# Minibinder variants against Electron transfer DM13

The target is Electron transfer DM13 from Cyclobacteriaceae.

Target sequence: MKKLIQFYPILFALLMGFAGCDNMGEEMPMNASTEIEGPLEVLKRGTLSNQSGAGTRGTMELLKGPTNKYYIGLSENFTTKFSTGTVTVYLSTSASLRLNESGSFMLLGLANRPGVHFFELPGSLDPKFTHGIIWCGAAGIPFGNTLLE

Starting binder sequence: SKERFIRNLEFLKEYYKGVFEGARKNGVPNPKAFALNTRNFFLKIMQKGGYEEKFGAALERFVKRFLEALKNNLDEAEKIFRDLIKELIEKA

Modelled complex:
């Protein structure tokens, strides 16, 4: 009788390796914060659609914090397909991201993991940006979107 | 600052290793979208660092070369990407 109960600690090693070595991401303007100073006022909100079979879920919010700082936030239940490594968050003037049209989009940053994200804006939201987009950079297809209202 | 600009470029370089690995495995169905998404990361780094005017022309040349390489040869596309990173770090 041969019953080896082996657990696979391989996943733990990968997780530990990620957290310890890449400090550059925490200070970059393209990386989201997971915590910001509150209190936060929700100015607009939307529920992310699921597009392209990515399994996208969550909410996106326009937030105002202390000291007149503005953010786009992704909710704690945010998820999508992360396997491409190119999940990119944009604001858009429409439900369709048009990267070839200057002024129709604003790059917010990367969303490489599930959960809470806060992307700092350069100021209050230009009202022409009506939508948030979850984008797959490698394939050039949408993973989700929402109207912000 | 110059140090933060270089740090952001190093982050993008490391991030894109996974991007090119994924592109080799899955293909690049939309090379134009891929090139423009990549341009947008460089542009954001340049704007935050105050280097947009200094490196704007280099970025424009990169986008054209990178797009053409993405259609033909991913190894060449990755080399073009890494060469821009190197140029910006050296000249910053």
């Amino acid at each position: 009788m041969k019953k080896l109960i082996q657990f696979y600690p391989i996943l733990f090693a990968l997780l530990m390796g990620f957290a310890g070595c890449d400090n550059m991401g925490e200070e970059m303007p393209m990386n989201a914060s997971t915590e910001i100073e509150g209190p936060l006022e929700v100015l607009k909100r939307g529920t992310l659609s699921n597009q392209s079979g990515a399994g996208t879920r969550g909410t996106m919010e326009l937030l105002k914090g202390p000291t007149n700082k503005y953010y786009i936030g992704l909710s704690e239940n945010f998820t999508t397909k992360f396997s491409t490594g190119t999940v990119t968050v944009y604001l858009s003037t429409s439900a369709s991201l048009r990267l070839n049209e200057s002024g129709s989009f604003m790059l917010l940053g990367l969303a490489n993991r599930p959960g809470v994200h806060f992307f700092e804006l350069p100021g209050s939201l230009d009202p022409k940006f009506t939508h948030g987009i979850i984008w797959c950079g490698a394939a050039g297809i949408p993973f989700g979107n929402t109207l912000l209202e | 600052s110059k140090e933060r600009f270089i740090r952001n470029l190093e982050f993008l370089k490391e991030y894109y290793k996974g991007v090119f690995e994924g592109a080799r495995k899955n293909g690049v169905p939309n090379p134009k979208a891929f090139a423009l998404n990549t341009r947008n990361f460089f542009l954001k780094i340049m704007q935050k660092g105050g280097y947009e005017e200094k490196f704007g022309a280099a970025l424009e040349r990169f986008v054209k070369r990178f797009l053409e390489a993405l259609k033909n040869n991913l190894d060449e596309a990755e080399k073009i990407f890494r060469d821009l990173i190197k140029e910006l770090i050296e000249k910053a």

All structures and binding outcomes here are computed, not measured.

## Contacts around target Gly85 and Tyr90

The first step makes two binder edits, Y15L and N40G. Tyr15, on helix 1, hydrogen-bonds to target Asn112 and the Gly85 backbone, while Asn40, on helix 2, hydrogen-bonds to target Tyr90 and touches Phe105. The variant scores below the starting design, which remains the running best. It cannot be docked reliably, perhaps because glycine removes a hydrogen bond and loosens the helix.

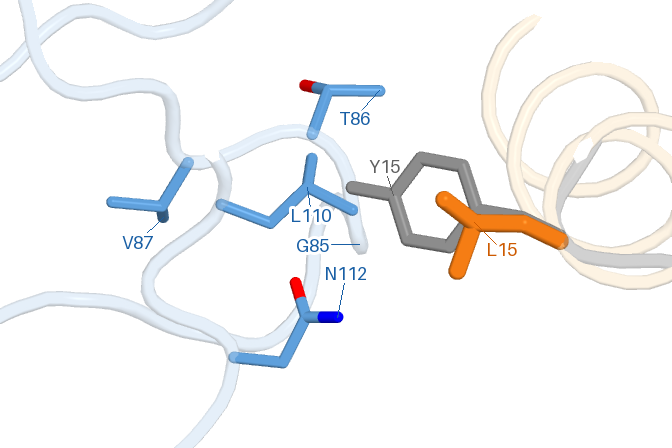
Y15L overlaid on the earlier pose near target Gly85, Leu110 and Asn112, with the old side chain gray, the new one orange and target residues blue. Here and below, any dashes link polar atoms that lie close in one sampled model; the description keeps to bonds found in a majority of the models.

The next step replaces the same asparagine through N40I and adds R4M, where Arg4 grazes target Glu27. Predicted affinity is lower. Met4 has no lasting contact, and Ile40 lies against target Phe105 and Leu107 but cannot hydrogen-bond to Tyr90. Binder Asn37 also loses its bond to target Thr88, so the added packing probably fails to repay the missing polar contacts.

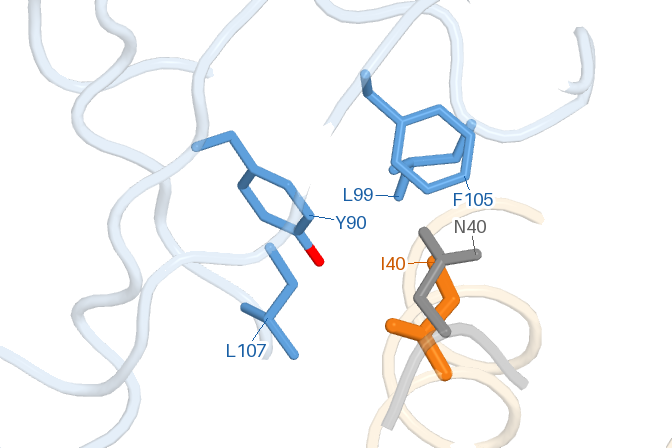
N40I beside target Tyr90, Phe105 and Leu107.

## Contacts from target Leu99 to Leu110 and near Ala138

F34Y and L36K alter two helix 2 residues: Phe34 rests on target Ala138, and Leu36 on target Leu99 and Asn100. The result is a large predicted loss, with no dependable bound arrangement. Both edits bring polar groups to largely nonpolar contacts, where shedding water may be costly.

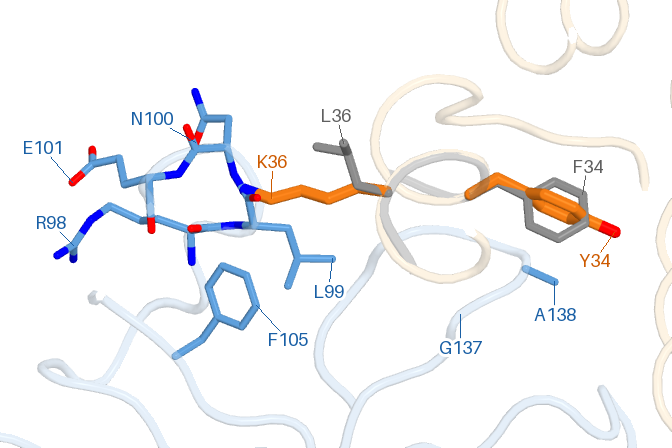
F34Y and L36K overlaid on the earlier pose near target Leu99, Asn100 and Ala138.

Y15L is then paired with F41L. Binder Tyr15 and Phe41 both touch target Leu110, and Phe41 also meets target Met30, Thr88 and Leu107. This variant scores far above the start and becomes the running best. Leu15 keeps the Leu110 contact without tyrosine's hydrogen bonds, Leu41 sits among target Met30, Leu107 and Leu110, and binder Lys48 gains a hydrogen bond to target Asn31. Leucine may fit this nonpolar patch better than phenylalanine, although neither edit is tested alone.

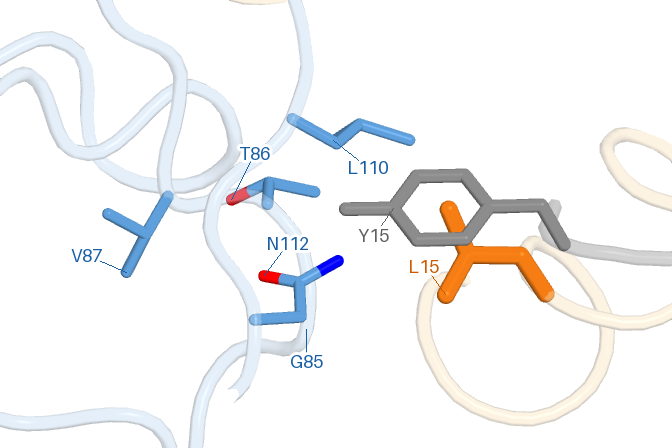
Y15L beside target Gly85, Leu110 and Asn112.

P29K changes a binder loop proline that touches target Ala139, and N37E changes the asparagine that hydrogen-bonds to target Thr88 and Tyr90. Predicted affinity is far lower than for the running best, and the binder shifts. Lys29 forms a backbone hydrogen bond with target Ala139 and Glu37 still bonds to Thr88, but target Tyr90 loses its bonds to binder positions 37 and 40. The longer, charged glutamate may be a poor match for this polar network.

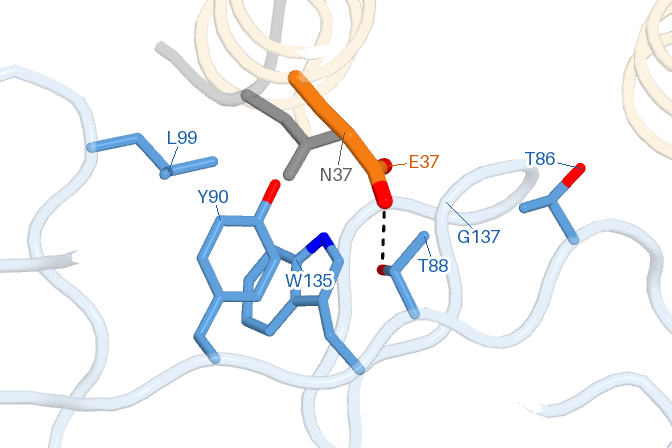
N37E beside target Thr88, Tyr90 and Gly137.

The following step combines V28M, at a loop position with no stable target contact, and K44H, where Lys44 lies against target Leu107. A predicted gain makes this the running best. Met28 stays out of contact, while His44 reaches target Met30 as well as Leu107. Removing a charge beside these nonpolar residues plausibly helps, though an indirect effect of Met28 is possible.

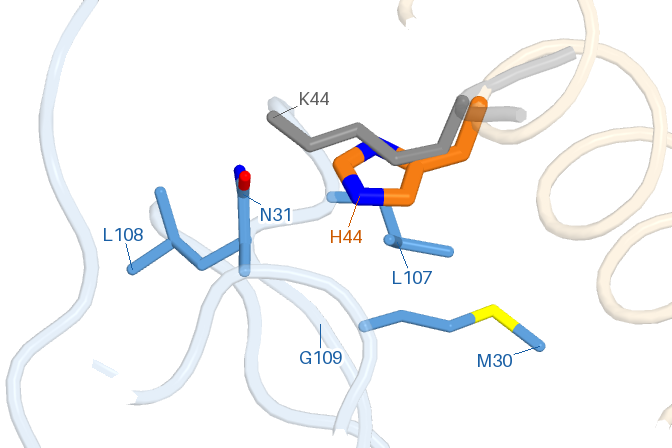
K44H beside target Met30 and Leu107.

H44L next replaces that histidine, and A23F enlarges a helix 1 alanine that has no lasting target contact. The variant scores above the running best, and both edits are carried forward. Phe23 reaches target Ala138, Leu44 retains target Leu107 but not Met30, and binder Asn40 regains contact with Leu107. Extra nonpolar packing at either site could account for the gain.

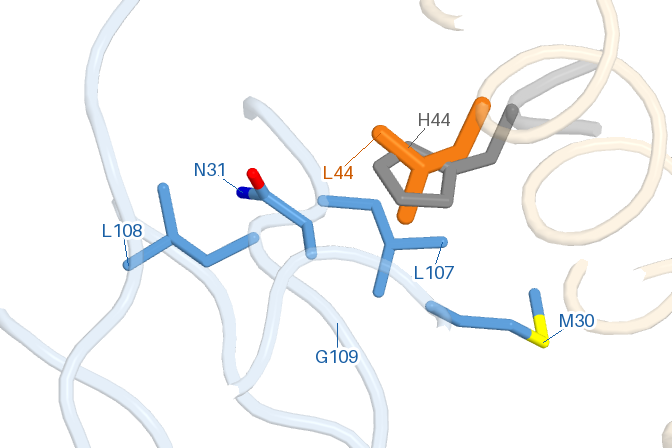
H44L beside target Met30 and Leu107.

L36F and L41S exchange two binder leucines, the first touching target Leu99 and the second nestled among target Met30, Thr88, Leu107 and Leu110. The predicted loss is large. The binder moves, Phe36 only brushes Leu99, and Ser41 scarcely reaches Met30 and Leu107. A small polar serine likely leaves the patch underfilled, though Phe36 may share the blame.

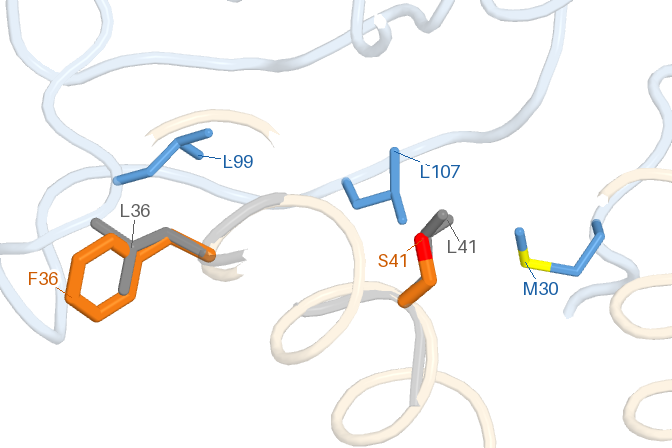
L41S and L36F near target Met30, Leu99 and Leu107, with the old binder overlaid on the new pose.

L41F returns phenylalanine to that patch, alongside N8L, where Asn8 touches target Met30. The pair scores far below the running best. Leu8 now meets target Pro29, Phe41 has the same partners as leucine, and binder Asn37 loses its hydrogen bond to target Thr88. The ring may disturb that bond, but the starting design holds both, so the contacts explain the loss only in part.

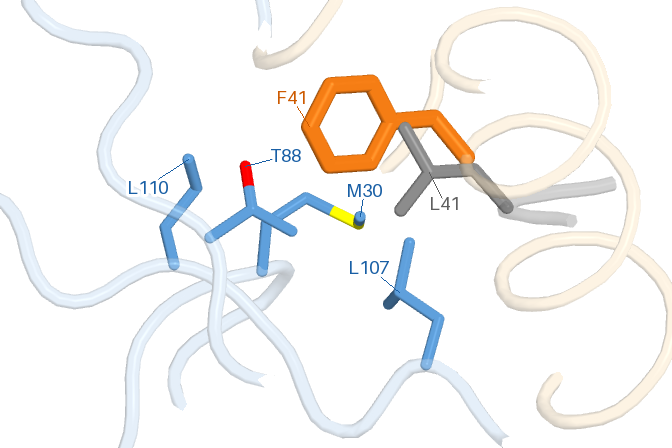
L41F among target Met30, Thr88, Leu107 and Leu110.

## The target loop around Met30 and Asn31

F23V shrinks the binder residue resting on target Ala138, while K48L replaces the lysine that hydrogen-bonds to target Asn31. Predicted affinity is essentially unchanged, and the running best stands. Val23 only skims Ala138, and Leu48 lies against target Met30 and Asn31. Either the lost contacts matter little or the new packing offsets them.

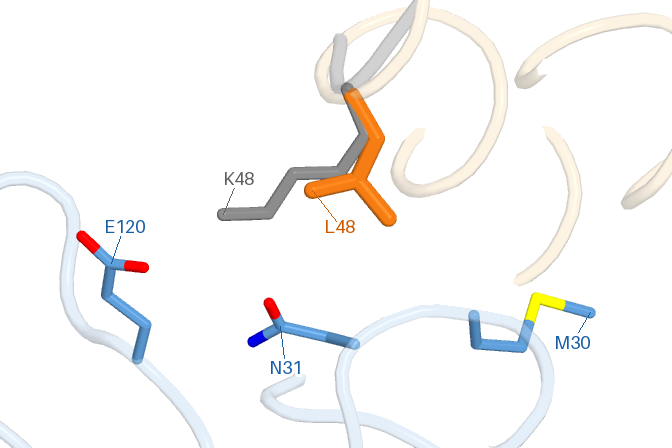
K48L beside target Met30 and Asn31.

L44P and K48T edit the helix 2 residues that contact target Leu107 and Asn31, respectively. A large predicted loss follows, and the binder has no reliable placement. Proline lacks the backbone NH needed for helical hydrogen bonding and probably distorts the helix, though threonine's share is unknown.

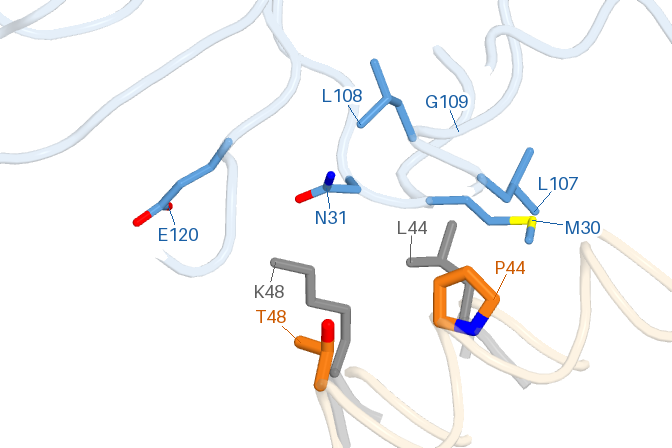
L44P and K48T overlaid on the earlier pose near target Met30, Asn31 and Leu107.

R7P comes with I45M; Arg7 has no persistent target contact in the running best, and Ile45 touches target Met30. The variant scores about level and is not kept. Pro7 makes no stable contact, and Met45 preserves the one with Met30. Proline may be tolerated here because it sits early in helix 1, outside the main contacts.

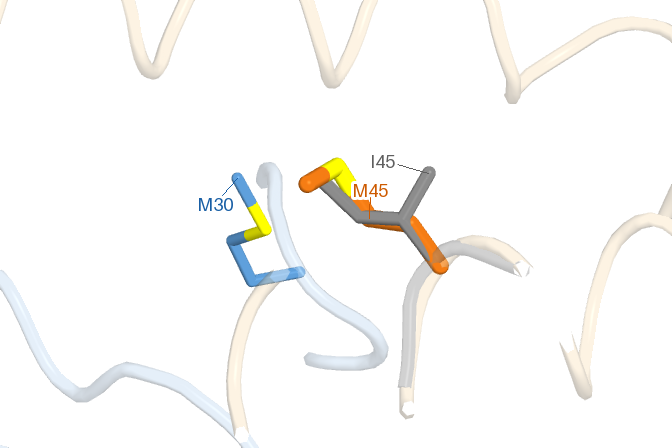
I45M beside target Met30.

## Contacts around target Thr86 and Pro29

F34W and L36Y enlarge the binder residues lying on target Ala138 and Leu99. Predicted affinity is lower than for the running best. Trp34 spreads over target Thr86, Gly137 and Ala138, and Tyr36 over Leu99 and Asn100, while binder Asn37 loses contact with Gly137. The extra bulk may crowd this asparagine, so touching more residues need not help.

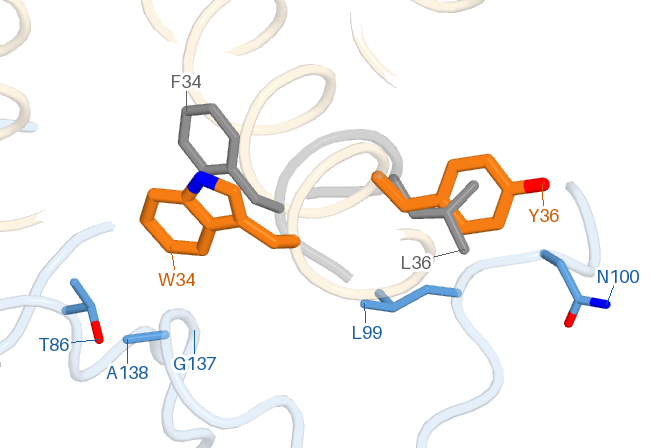
F34W and L36Y near target Thr86, Leu99, Asn100, Gly137 and Ala138.

In the step combining F11M and L41Y, both old residues touch target Met30 and Leu110, and Phe11 also meets target Pro29. There is no appreciable predicted gain or loss, so the running best stays. Met11 contacts target Met28 and Pro29. Tyr41 keeps leucine's partners and hydrogen-bonds to target Thr88 and the Thr86 backbone, as binder Asn37 loses its Thr88 bond. The hydroxyl may compensate in a way that phenylalanine cannot.

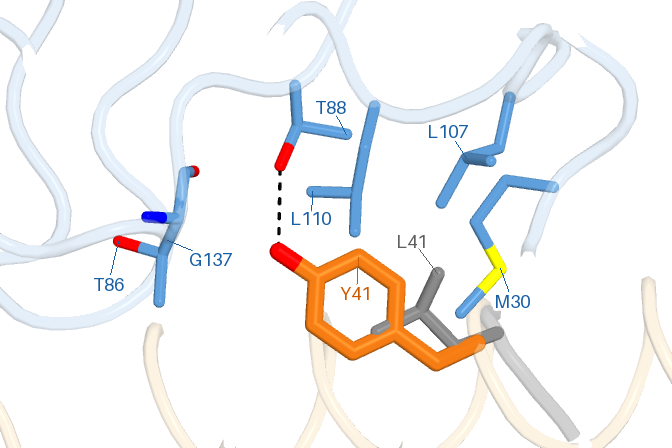
L41Y among target Met30, Thr86, Thr88, Leu107 and Leu110.

F11Y adds a hydroxyl to the ring touching target Pro29, Met30 and Leu110, and K48L again removes the lysine bonded to target Asn31. The variant scores on a par with the running best and is not adopted. Tyr11 keeps Pro29 and Leu110 but leaves Met30, while Leu48 touches Met30 and Asn31, possibly an even trade.

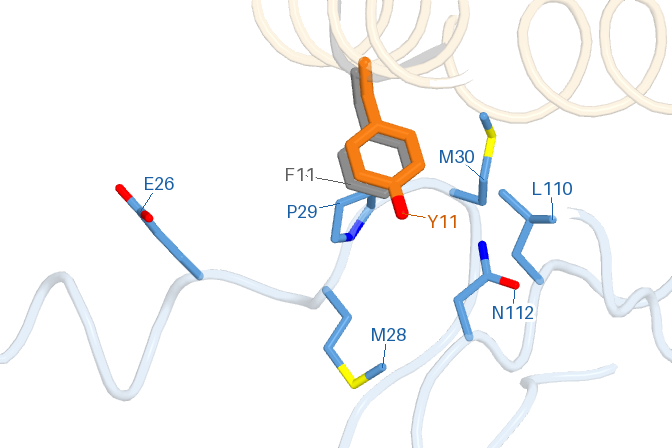
F11Y beside target Pro29, Met30 and Leu110.

## The whole interface

The best design carries Y15L, A23F, V28M, F41L and K44L. Its predicted affinity is far higher than that of the start, and its interface is modelled with confidence.

Final binder sequence: SKERFIRNLEFLKELYKGVFEGFRKNGMPNPKAFALNTRNLFLLIMQKGGYEEKFGAALERFVKRFLEALKNNLDEAEKIFRDLIKELIEKA

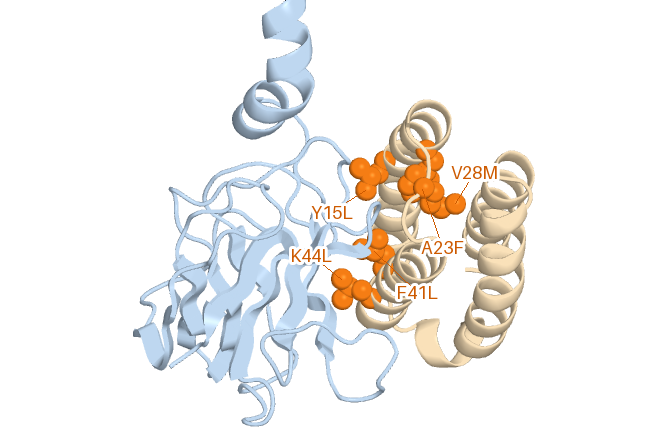
The final complex, with the target pale blue, the binder pale orange and side chains that differ from the start as orange spheres.

The predictions favor a binder that covers target Met30, Leu107 and Leu110 with nonpolar side chains at positions 11, 41, 44 and 45. Leucine suits 41 and 44, and tyrosine appears tolerable at 41. Beside this patch, they favor asparagines at binder positions 37 and 40 for the hydrogen-bond network with target Thr88 and Tyr90. Binder Phe34 and Leu36 supply moderately sized nonpolar contacts with target Ala138 and Leu99, while positions 11, 23, 45 and 48 accept some variation.

Because the edits come in pairs, what to avoid is inferred. The predictions disfavor replacing either asparagine, serine or phenylalanine at 41, proline at 44, and added bulk or polarity at 34 and 36.